# Varying an antibody against a phage head-tail adaptor

The target was a phage head-tail adaptor: MNSLTWDDTVTLIGTSGFAEDELGQQIPVTEETTVYCSKMPVSRQEFYLAGQSDIQVSEILVVHPYEYNGEKTVIFNGKKLHIIKTYQLSMDELELTCTERLGDKSG

The starting antibody Fv, numbered sequentially along each chain, was: VH: QVQLQQSGADLVRPGASVKLSCTASGFTIRSSRIHWVKQRPEQGLEWIGRILPRDGDTKYAPKFQDKATLTADTSSNTAYLQLSSLTSEDTAVYYCGRGRGLDSWGQGTTLTVSS VL: DIVMTQSQKLMSTSVGDRVSITCKASQIITVHLAWYQQKPGQSPKPLIYLTKNRYTGVPDRFTGSGSGTDFTLTINNVQSDDLADYFCLQDYQDPYTFGAGTKLELK

This is the structural model for those sequences.
Amino acid sequence: MNSLTWDDTVTLIGTSGFAEDELGQQIPVTEETTVYCSKMPVSRQEFYLAGQSDIQVSEILVVHPYEYNGEKTVIFNGKKLHIIKTYQLSMDELELTCTERLGDKSG
Amino acid sequence: QVQLQQSGADLVRPGASVKLSCTASGFTIRSSRIHWVKQRPEQGLEWIGRILPRDGDTKYAPKFQDKATLTADTSSNTAYLQLSSLTSEDTAVYYCGRGRGLDSWGQGTTLTVSS
Amino acid sequence: DIVMTQSQKLMSTSVGDRVSITCKASQIITVHLAWYQQKPGQSPKPLIYLTKNRYTGVPDRFTGSGSGTDFTLTINNVQSDDLADYFCLQDYQDPYTFGAGTKLELK
């Protein structure tokens, strides 16, 4: 088994508050926090299920649980991804299953 | 609650070898990296190397490649730094540190090499 | 090896002031820069990782900024407890390298 290397980074996107746009609408103020991660292979079964269910698993990333605050969106290698599943592998390892799909209306 | 407890101060003779220990509590070293750093009095910090205890993979700074050996025992949650062929230049405080970014440090072990 | 330069070895300040400690890398390290505080007889205390992320328990008057080669640790409203040595670390590539330190003292 390959060891977790922590050689990659991922930017977690959370909400820190709300602001008003030029039209008076409330929009969330995002907060970006970049943390270390390990990139894991996407398994054959996960790839296979994505092809069948129109869910596109792009990355499986391992972060430390104490750096994760329930964010649902990440930027990894310049690509915006959505966290569809979290799984705690150990006391110090939290697995994030990420997909490109879940629609992004802002540009 | 995350803690790295290092072995106590040591006084050794030139030419000898020594093995310093670093025991973790509050986390398992199997899921992290363990680094070792040397600090001489009134000098900066020097990175010696790191180990990935899950599989024993190591990397060393070039100046320490023939001086230091890093090992780990995941069953005792302990990492080790062995220094060989000691000289007065090895007199220093040695730290262990956790994680990719050195997010937790042990208290340090003072090693004195004296003839 | 990446050389980390802290051009100021000693900085004098007063309680309540704002102090900026700089660290320059000899090559681009993106955001892989950490800051540590060390008092005599103690191990380094982690302050900031990946340029701007404060560790838990670090007061928000400590802020990190920069990218590429030029990095800054800013201490707002300096307290007497902040008098210490401050080191930067690059963890972009092996071997990790540290700055020589900047000592912060009272006028």
């Amino acid at each position: 088994m390959n060891s977790l290397t922590w050689d990659d980074t991922v930017t977690l996107i959370g909400t820190s508050g709300f602001a008003e746009d030029e039209l008076g609408q409330q929009i969330p103020v995002t907060e970006e926090t970049t943390v270390y991660c390990s990139k894991m292979p996407v398994s054959r079964q996960e790839f296979y299920l994505a092809g069948q269910s129109d869910i596109q698993v792009s990355e499986i990333l391992v972060v430390h649980p104490y750096e994760y605050n329930g964010e649902k969106t990440v930027i990894f290698n310049g690509k915006k991804l959505h966290i569809i599943k979290t799984y705690q592998l150990s006391m110090d390892e939290l697995e994030l299953t990420c997909t490109e799909r879940l629609g992004d209306k802002s540009g | 609650q995350v803690q790295l407890q290092q072995s106590g101060a040591d006084l050794v003779r030139p030419g000898a070898s020594v093995k310093l220990s670093c025991t973790a509590s509050g986390f398992t070293i199997r899921s992290s990296r363990i680094h070792w750093v040397k600090q001489r009095p009134e000098q900066g910090l020097e990175w010696i190397g790191r180990i990935l205890p899950r599989d024993g993979d190591t990397k060393y700074a070039p100046k320490f490649q023939d001086k230091a050996t890093l090992t780990a025992d995941t069953s005792s949650n302990t990492a080790y730094l062995q220094l060989s062929s000691l000289t007065s230049e090895d007199t220093a405080v040695y730290y262990c540190g956790r994680g990719r970014g050195l997010d937790s440090w042990g208290q340090g072990t003072t090693l004195t090499v004296s003839s | 090896d990446i050389v980390m330069t802290q051009s100021q070895k000693l900085m004098s300040t007063s309680v309540g002031d704002r102090v900026s400690i700089t660290c320059k890398a000899s090559q681009i390290i993106t955001v892989h820069l950490a800051w540590y505080q060390q008092k005599p007889g103690q191990s380094p205390k982690p302050l900031i990782y990946l340029t701007k992320n404060r560790y838990t328990g670090v007061p928000d008057r400590f802020t990190g900024s920069g990218s590429g080669t030029d990095f800054t640790l800013t201490i707002n409203n300096v307290q007497s407890d902040d008098l210490a040595d401050y080191f930067c670390l690059q963890d972009y590539q092996d071997p990790y390298t540290f700055g020589a330190g900047t000592k912060l003292e009272l006028k």

All structures, and all verdicts on whether binding rose, fell or held steady, came from computation rather than measurement.

## 1. CDR-H2 and CDR-L3

Heavy-chain Asp55Ser with light-chain Asp91Leu came out about level by the score, so the starting design remained the parent sequence. Position 55 merely grazed the target before and after. Leucine could not keep Asp91's hydrogen bond to target Tyr36, and in a shifted pose light-chain Leu50 lost its packing against target Thr9 and Thr34. The contacts did not explain why these losses cost so little.

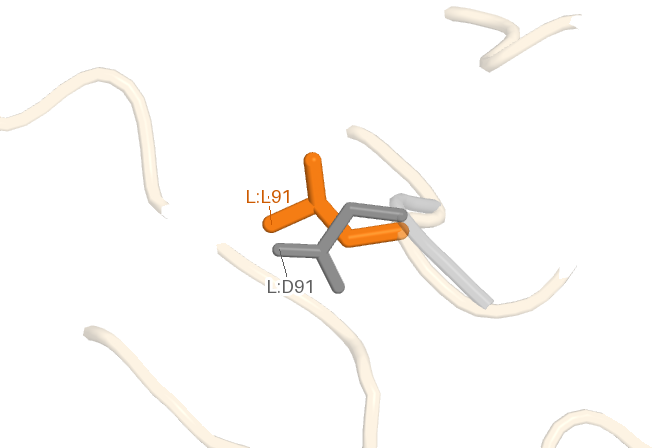
Light-chain Asp91Leu, with the old binder overlaid on the new pose; old side chains are gray, new ones orange and target residues blue, though none is near enough to appear here. Each close-up shows one of several predicted models, with close polar atoms joined by dashes; a bond that most other predictions lack is treated as absent in the text.

## 2. CDR-H1 and CDR-H2

The heavy-chain swaps Arg33Glu and Leu52Glu were expected to hurt. Arg33 had formed a salt bridge with target Asp7 and a hydrogen bond to the backbone of Thr5, while Leu52 had brushed target Ser3 and Leu4. The variant could not be placed reliably, perhaps because Asp7 repelled the added negative charges.

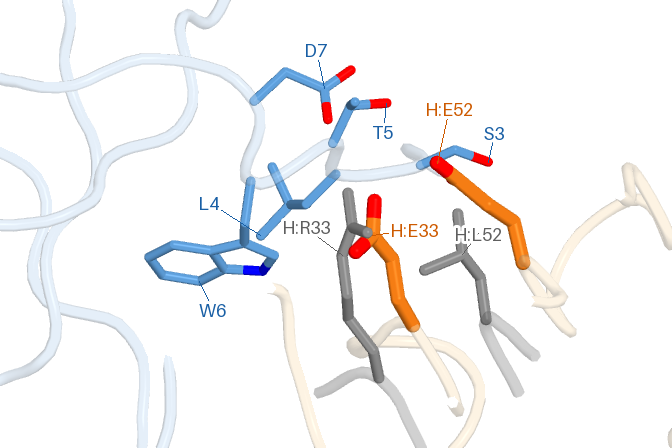
Heavy-chain Arg33Glu and Leu52Glu beside target Ser3 through Asp7.

## 3. CDR-H1 and CDR-L2

Combining heavy-chain Ser31Tyr with light-chain Leu50Ala gave a far weaker predicted binder. Ser31 had rested against target Glu93, and Leu50 had covered target Thr9, Thr34, Val35 and Tyr36. No dependable pose emerged. Alanine may have left that patch bare, or tyrosine may have crowded a site suited to serine.

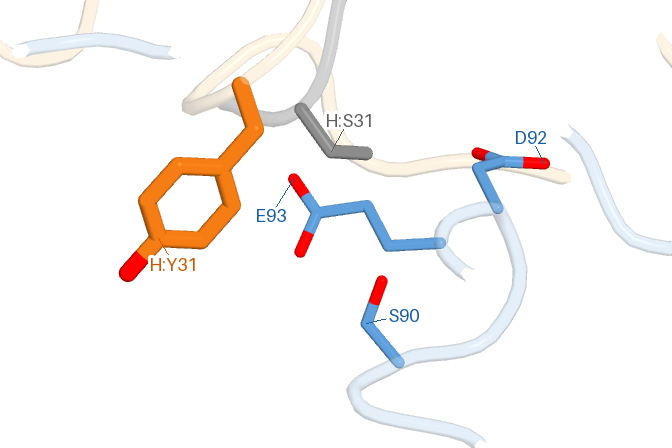
Heavy-chain Ser31Tyr, overlaid on the earlier pose, near target Ser90, Asp92 and Glu93.

## 4. CDR-H1 and CDR-L1

Heavy-chain Arg33Gln with light-chain Leu33Ala was superior by the score and became the parent sequence. Glutamine kept the bond to the target's Thr5 backbone and replaced the Asp7 salt bridge with a hydrogen bond, suggesting that a neutral donor sufficed here. Light-chain position 33 had no lasting target contact in either form. At target Trp6, heavy-chain Ser31 gained a backbone hydrogen bond while heavy-chain Arg100 lost its packing. Neither swap could be credited alone.

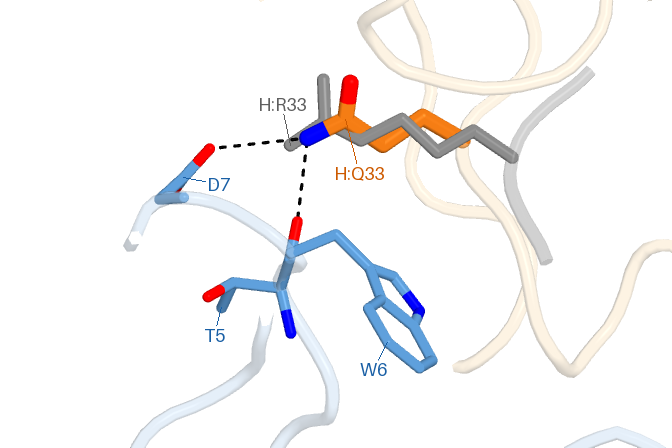
Heavy-chain Arg33Gln with target Thr5, Trp6 and Asp7.

## 5. CDR-H1 and CDR-H2

The heavy-chain swaps Ser32Arg and Leu52Lys were expected to help, and both were carried forward. Ser32 had only skimmed target Trp6, whereas the longer arginine lay against it. Lys52 traded leucine's packing on target Leu4 and Thr5 for a salt bridge with Asp7, plausibly a good match for that acidic spot.

The pose also shifted. Light-chain Val31 met target Thr34, and light-chain Lys52 reached target Glu31 and Thr33, while heavy-chain Ser31 let go of target Trp6 and Glu93. The benefit may therefore have been spread across both chains.

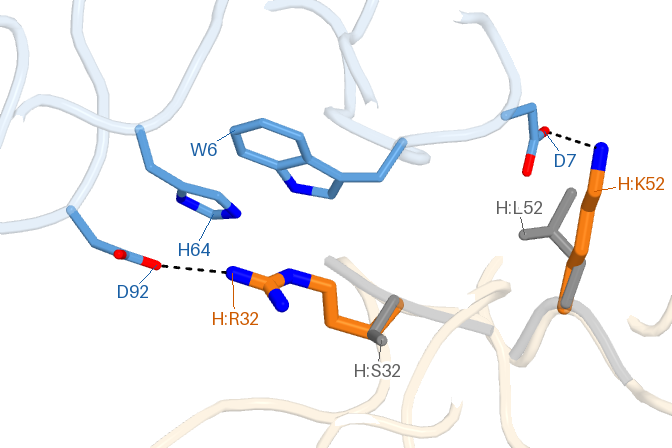
Heavy-chain Leu52Lys and Ser32Arg, with the old binder overlaid on the new pose, near target Trp6, Asp7, His64 and Asp92.

## 6. CDR-H2 and CDR-L1

By the score, heavy-chain Lys52Tyr with light-chain Val31Arg was far inferior. Tyrosine removed the charge that had paired with target Asp7, and a long, charged arginine replaced the compact valine against target Thr34. Either could have been responsible, and the variant's pose was too uncertain to tell.

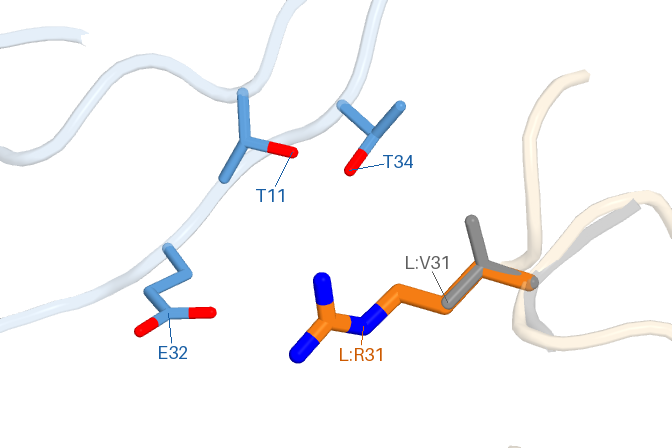
Light-chain Val31Arg, overlaid on the earlier pose, near target Thr11, Glu32 and Thr34.

## 7. CDR-H3 and CDR-L2

Heavy-chain Gly101Ile with light-chain Leu50Val was expected to be a weaker binder. In a different pose, isoleucine pressed against target Thr34 and Tyr36, where glycine had only grazed Tyr36. The shorter valine kept target Thr9 and Tyr36 but lost Thr34 and Val35. The added packing apparently did not make up for the rearrangement.

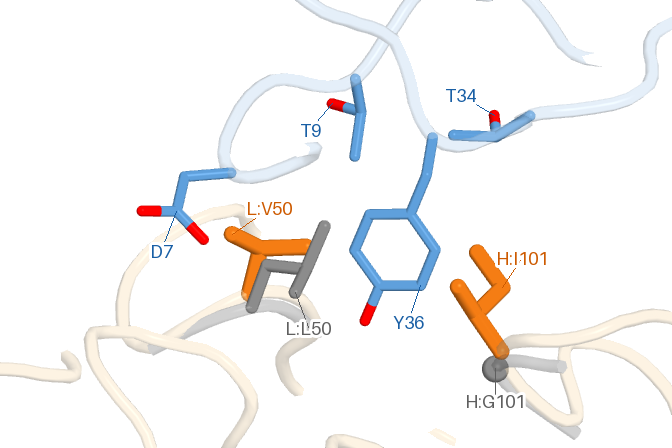
Light-chain Leu50Val and heavy-chain Gly101Ile, with the old binder overlaid on the new pose, near target Asp7, Thr9, Thr34 and Tyr36.

## 8. CDR-H1 and CDR-L1

Heavy-chain Arg32Met and light-chain Val31Asn were together expected to hurt badly, and they yielded no trustworthy pose. Methionine lacked the flat, charged guanidinium group that can suit an aromatic ring such as target Trp6. Asparagine put a polar amide where valine had met target Thr34. Both changes may have undermined the packing.

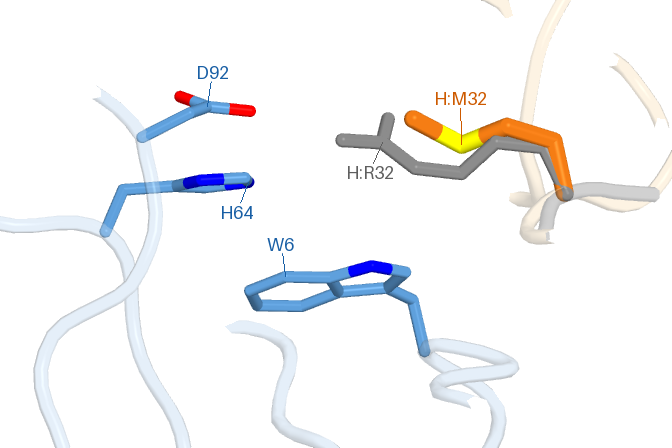
Heavy-chain Arg32Met, overlaid on the earlier pose, near target Trp6, His64 and Asp92.

## 9. CDR-H3 and CDR-L2

A much weaker binder was predicted for heavy-chain Arg100Ser with light-chain Asn53Asp. Arg100 had bonded to the target's Asp7 backbone and leaned on Tyr36, a span probably beyond serine. Asn53 had bonded to the target's Thr34 backbone, and aspartate lacked its side-chain hydrogen-bond donor. With the pose unresolved, these explanations remained inferences.

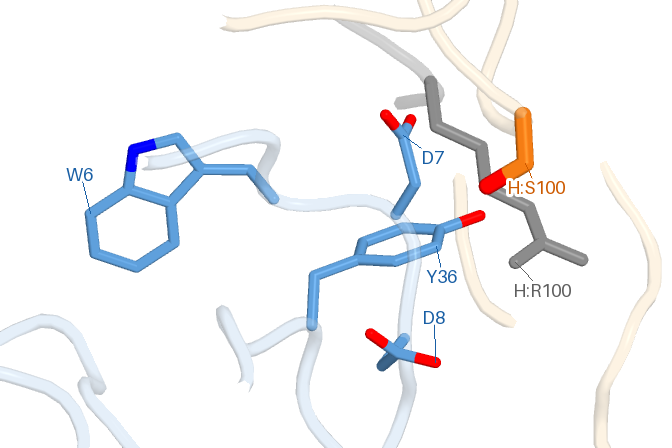
Heavy-chain Arg100Ser with target Trp6, Asp7, Asp8 and Tyr36.

## 10. Light-chain framework and CDR-L2

The light-chain swaps Tyr49Phe and Leu50Trp proved far inferior by the score, with no reliable placement. Tyr49 had packed against target Tyr36 and hydrogen-bonded to Glu67 in a target helix. Phenylalanine kept the ring but dropped the hydroxyl, and tryptophan may have been too bulky for the strand surface that leucine had covered.

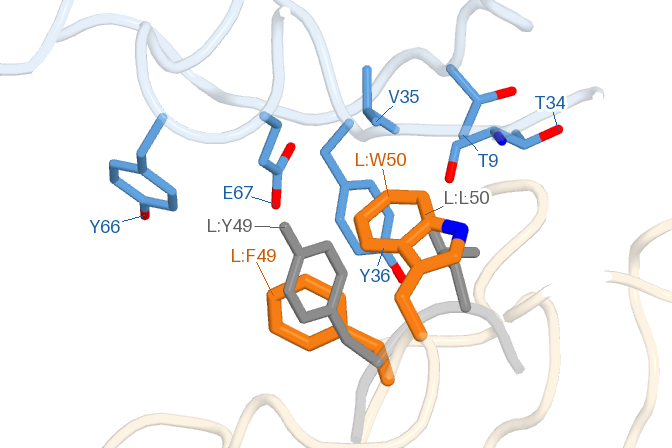
Light-chain Leu50Trp and Tyr49Phe with target Thr9, Thr34 through Tyr36, Tyr66 and Glu67.

## 11. CDR-H2 and CDR-L3

Heavy-chain Thr58Ile with light-chain Asp91Asn was expected to be a stronger binder and became the parent sequence. Position 58 made no persistent target contact either way, and Asn91 kept the hydrogen bond to target Tyr36 without aspartate's charge. The gains appeared elsewhere: heavy-chain Ser31 settled against target Ser3 and bonded to the Leu4 backbone, while heavy-chain Arg32 bonded to the target's Thr5 backbone. How the swaps produced this was unclear.

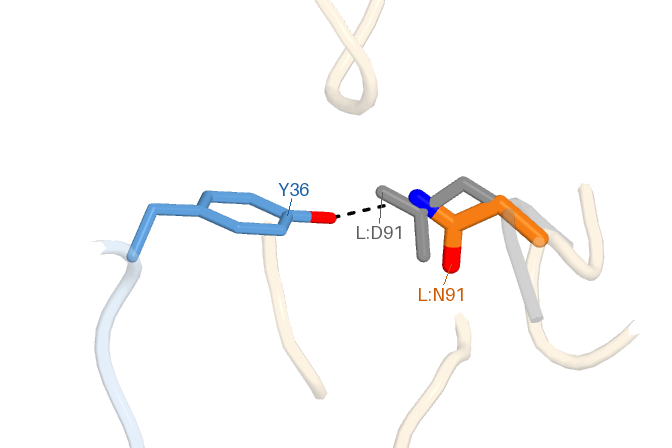
Light-chain Asp91Asn beside target Tyr36.

## 12. CDR-H2

Heavy-chain Arg54Lys and Gly56Asp were expected to make little difference and were not kept. Arg54 had only brushed target Ser3 and Thr5, and lysine lost even that. Position 56 stayed off the target, so this peripheral stretch seemed able to tolerate an added acid.

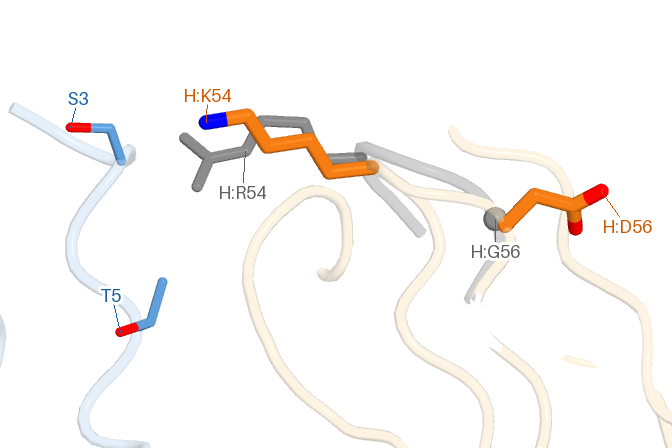
Heavy-chain Arg54Lys and Gly56Asp near target Ser3 and Thr5.

## 13. CDR-L2 and CDR-L3

Light-chain Leu50Met with Asn91Thr roughly tied by the score, leaving the parent sequence unchanged. Methionine, hydrophobic and close to leucine in size, held target Thr9, Thr34 and Tyr36, while light-chain Tyr49 took over Val35. Threonine preserved the hydrogen bond to target Tyr36. Heavy-chain Thr28 and Arg100 also gained packing against target Asn2 and Asp7, respectively, without a net benefit.

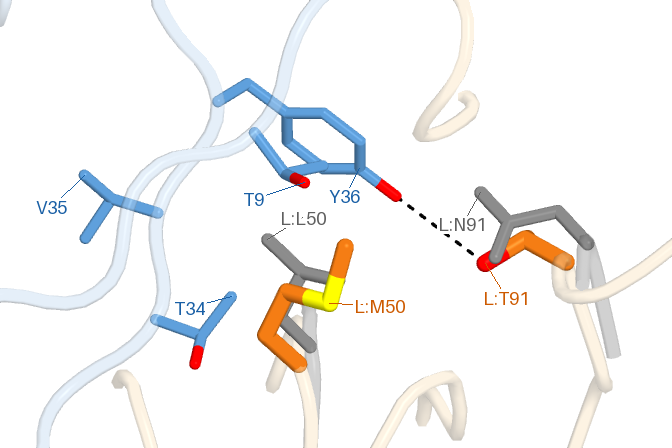
Light-chain Leu50Met and Asn91Thr with target Thr9, Thr34, Val35 and Tyr36.

## 14. CDR-H2 and CDR-L3

Heavy-chain Lys52Asn with light-chain Tyr92His was expected to hurt greatly. The short, neutral asparagine lost the salt bridge to target Asp7, and heavy-chain Ser31 and Arg32 lost their bonds to the target backbone, with Ser31 also leaving Ser3. Light-chain position 92 had no stable target contact in either form, making the missing lysine the likelier cause.

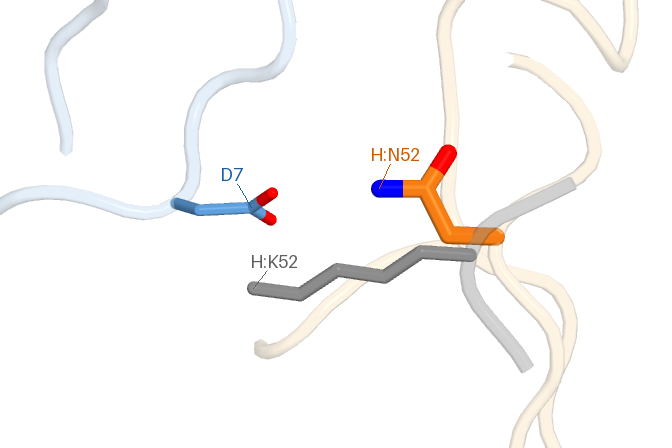
Heavy-chain Lys52Asn beside target Asp7.

## 15. CDR-H2 and CDR-L2

The variant carrying heavy-chain Arg54Ile and light-chain Lys52Asp was inferior by the score. Position 54 remained marginal, just grazing target Ser3. Light-chain Lys52 had formed a salt bridge with target Glu31, bonded to the Glu32 backbone and lain against Thr33. Aspartate kept none of this, probably because it was short and shared the glutamates' charge. Heavy-chain Arg32 also lost its bond to target Thr5.

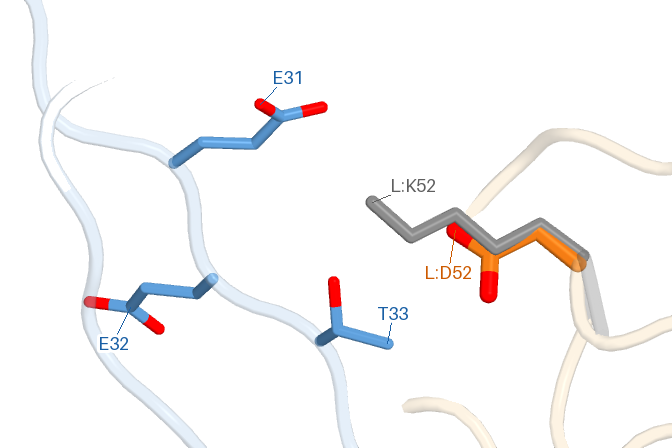
Light-chain Lys52Asp with target Glu31, Glu32 and Thr33.

## 16. CDR-H1 and light-chain framework

Heavy-chain Arg32Lys with light-chain Tyr49Met was expected to be a far weaker binder, and its pose could not be established. Lysine retained the charge but may not have matched arginine's hold on target Thr5 and Trp6. Methionine offered neither a ring for target Tyr36 nor a hydroxyl for Glu67.

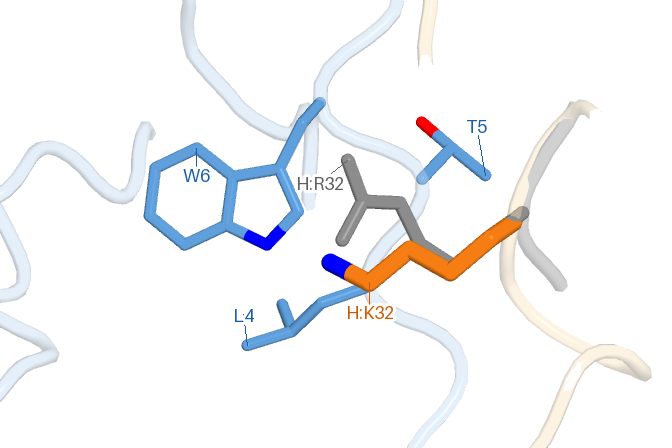
Heavy-chain Arg32Lys, overlaid on the earlier pose, near target Leu4, Thr5 and Trp6.

## 17. CDR-H1 and light-chain framework

The score placed heavy-chain Ser31Gln with light-chain Tyr49His far below the parent sequence. Glutamine only skimmed target Ser3, Leu4 and Thr5, losing serine's close packing and backbone bond, although heavy-chain Arg54 gained a hydrogen bond to Ser3. Histidine kept tyrosine's contacts with target Tyr36 and Glu67. This pointed toward position 31 needing a small side chain, without ruling out a cost from histidine.

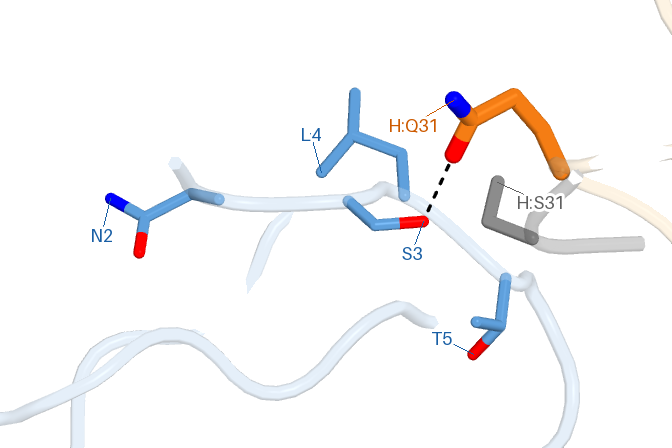
Heavy-chain Ser31Gln with target Asn2 through Thr5.

## 18. CDR-H3 and CDR-L2

Heavy-chain Arg100Lys and light-chain Asn53Tyr were jointly expected to hurt severely, and no credible pose was found. Lysine may have lacked the shape to engage both the target's Asp7 backbone and Tyr36. Tyrosine was probably too large to reproduce asparagine's close bond to the target's Thr34 backbone.

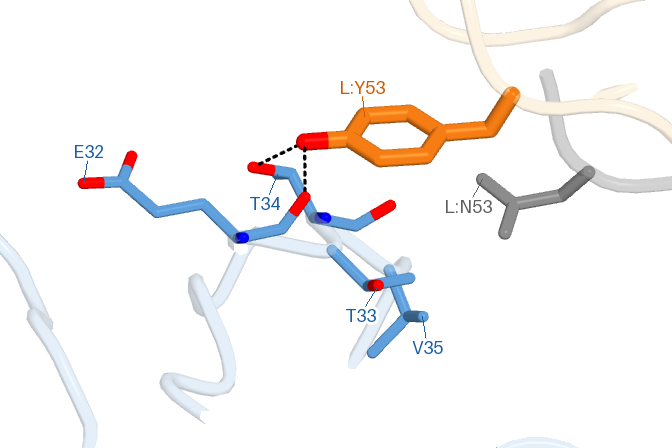
Light-chain Asn53Tyr with target Glu32 through Val35.

## What the predictions favored

The best design was variant 11: VH: QVQLQQSGADLVRPGASVKLSCTASGFTIRSRQIHWVKQRPEQGLEWIGRIKPRDGDIKYAPKFQDKATLTADTSSNTAYLQLSSLTSEDTAVYYCGRGRGLDSWGQGTTLTVSS VL: DIVMTQSQKLMSTSVGDRVSITCKASQIITVHAAWYQQKPGQSPKPLIYLTKNRYTGVPDRFTGSGSGTDFTLTINNVQSDDLADYFCLQNYQDPYTFGAGTKLELK

It carried heavy-chain Ser32Arg, Arg33Gln, Leu52Lys and Thr58Ile, plus light-chain Leu33Ala and Asp91Asn. It was far superior to the start by the score, and its interface was predicted with moderate confidence.

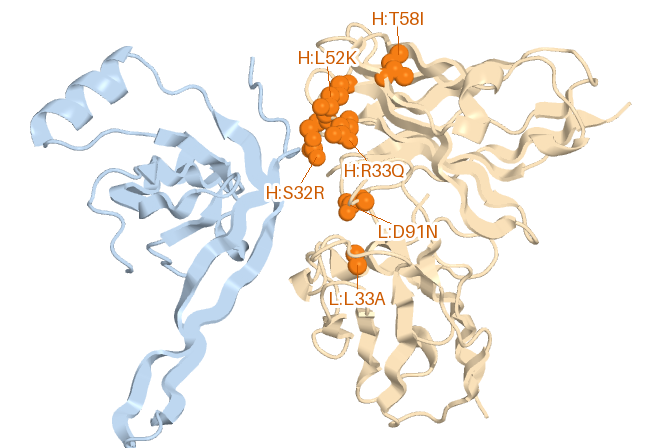
The final complex, with the target pale blue, the binder pale orange and side chains that differ from the start as orange spheres.

Because swaps came in pairs, each preference was an inference. Along the target's loop from Ser3 to Asp7, the predictions favored heavy-chain hydrogen-bond donors and positive charge: a small serine at 31, arginine at 32 against Trp6, and neutral glutamine at 33 with lysine at 52, both facing Asp7. Heavy-chain Arg100 linked that loop to target Tyr36.

On the target's strands, they favored a medium-sized hydrophobic residue, leucine or methionine, at light-chain 50. Around it, the light chain supplied Val31 and Asn53 for target Thr34, Lys52 for Glu31, and Tyr49 for Tyr36 and Glu67. Asparagine or threonine at light-chain 91 could bond to target Tyr36, though losing that bond had been tolerated in the starting design.

The predictions argued against acids facing target Asp7 or Glu31, larger residues at heavy-chain 31, and much smaller or bulkier ones at light-chain 50. They also discouraged replacing heavy-chain Arg32 or Arg100, since even variants that kept the charge with lysine fared far worse.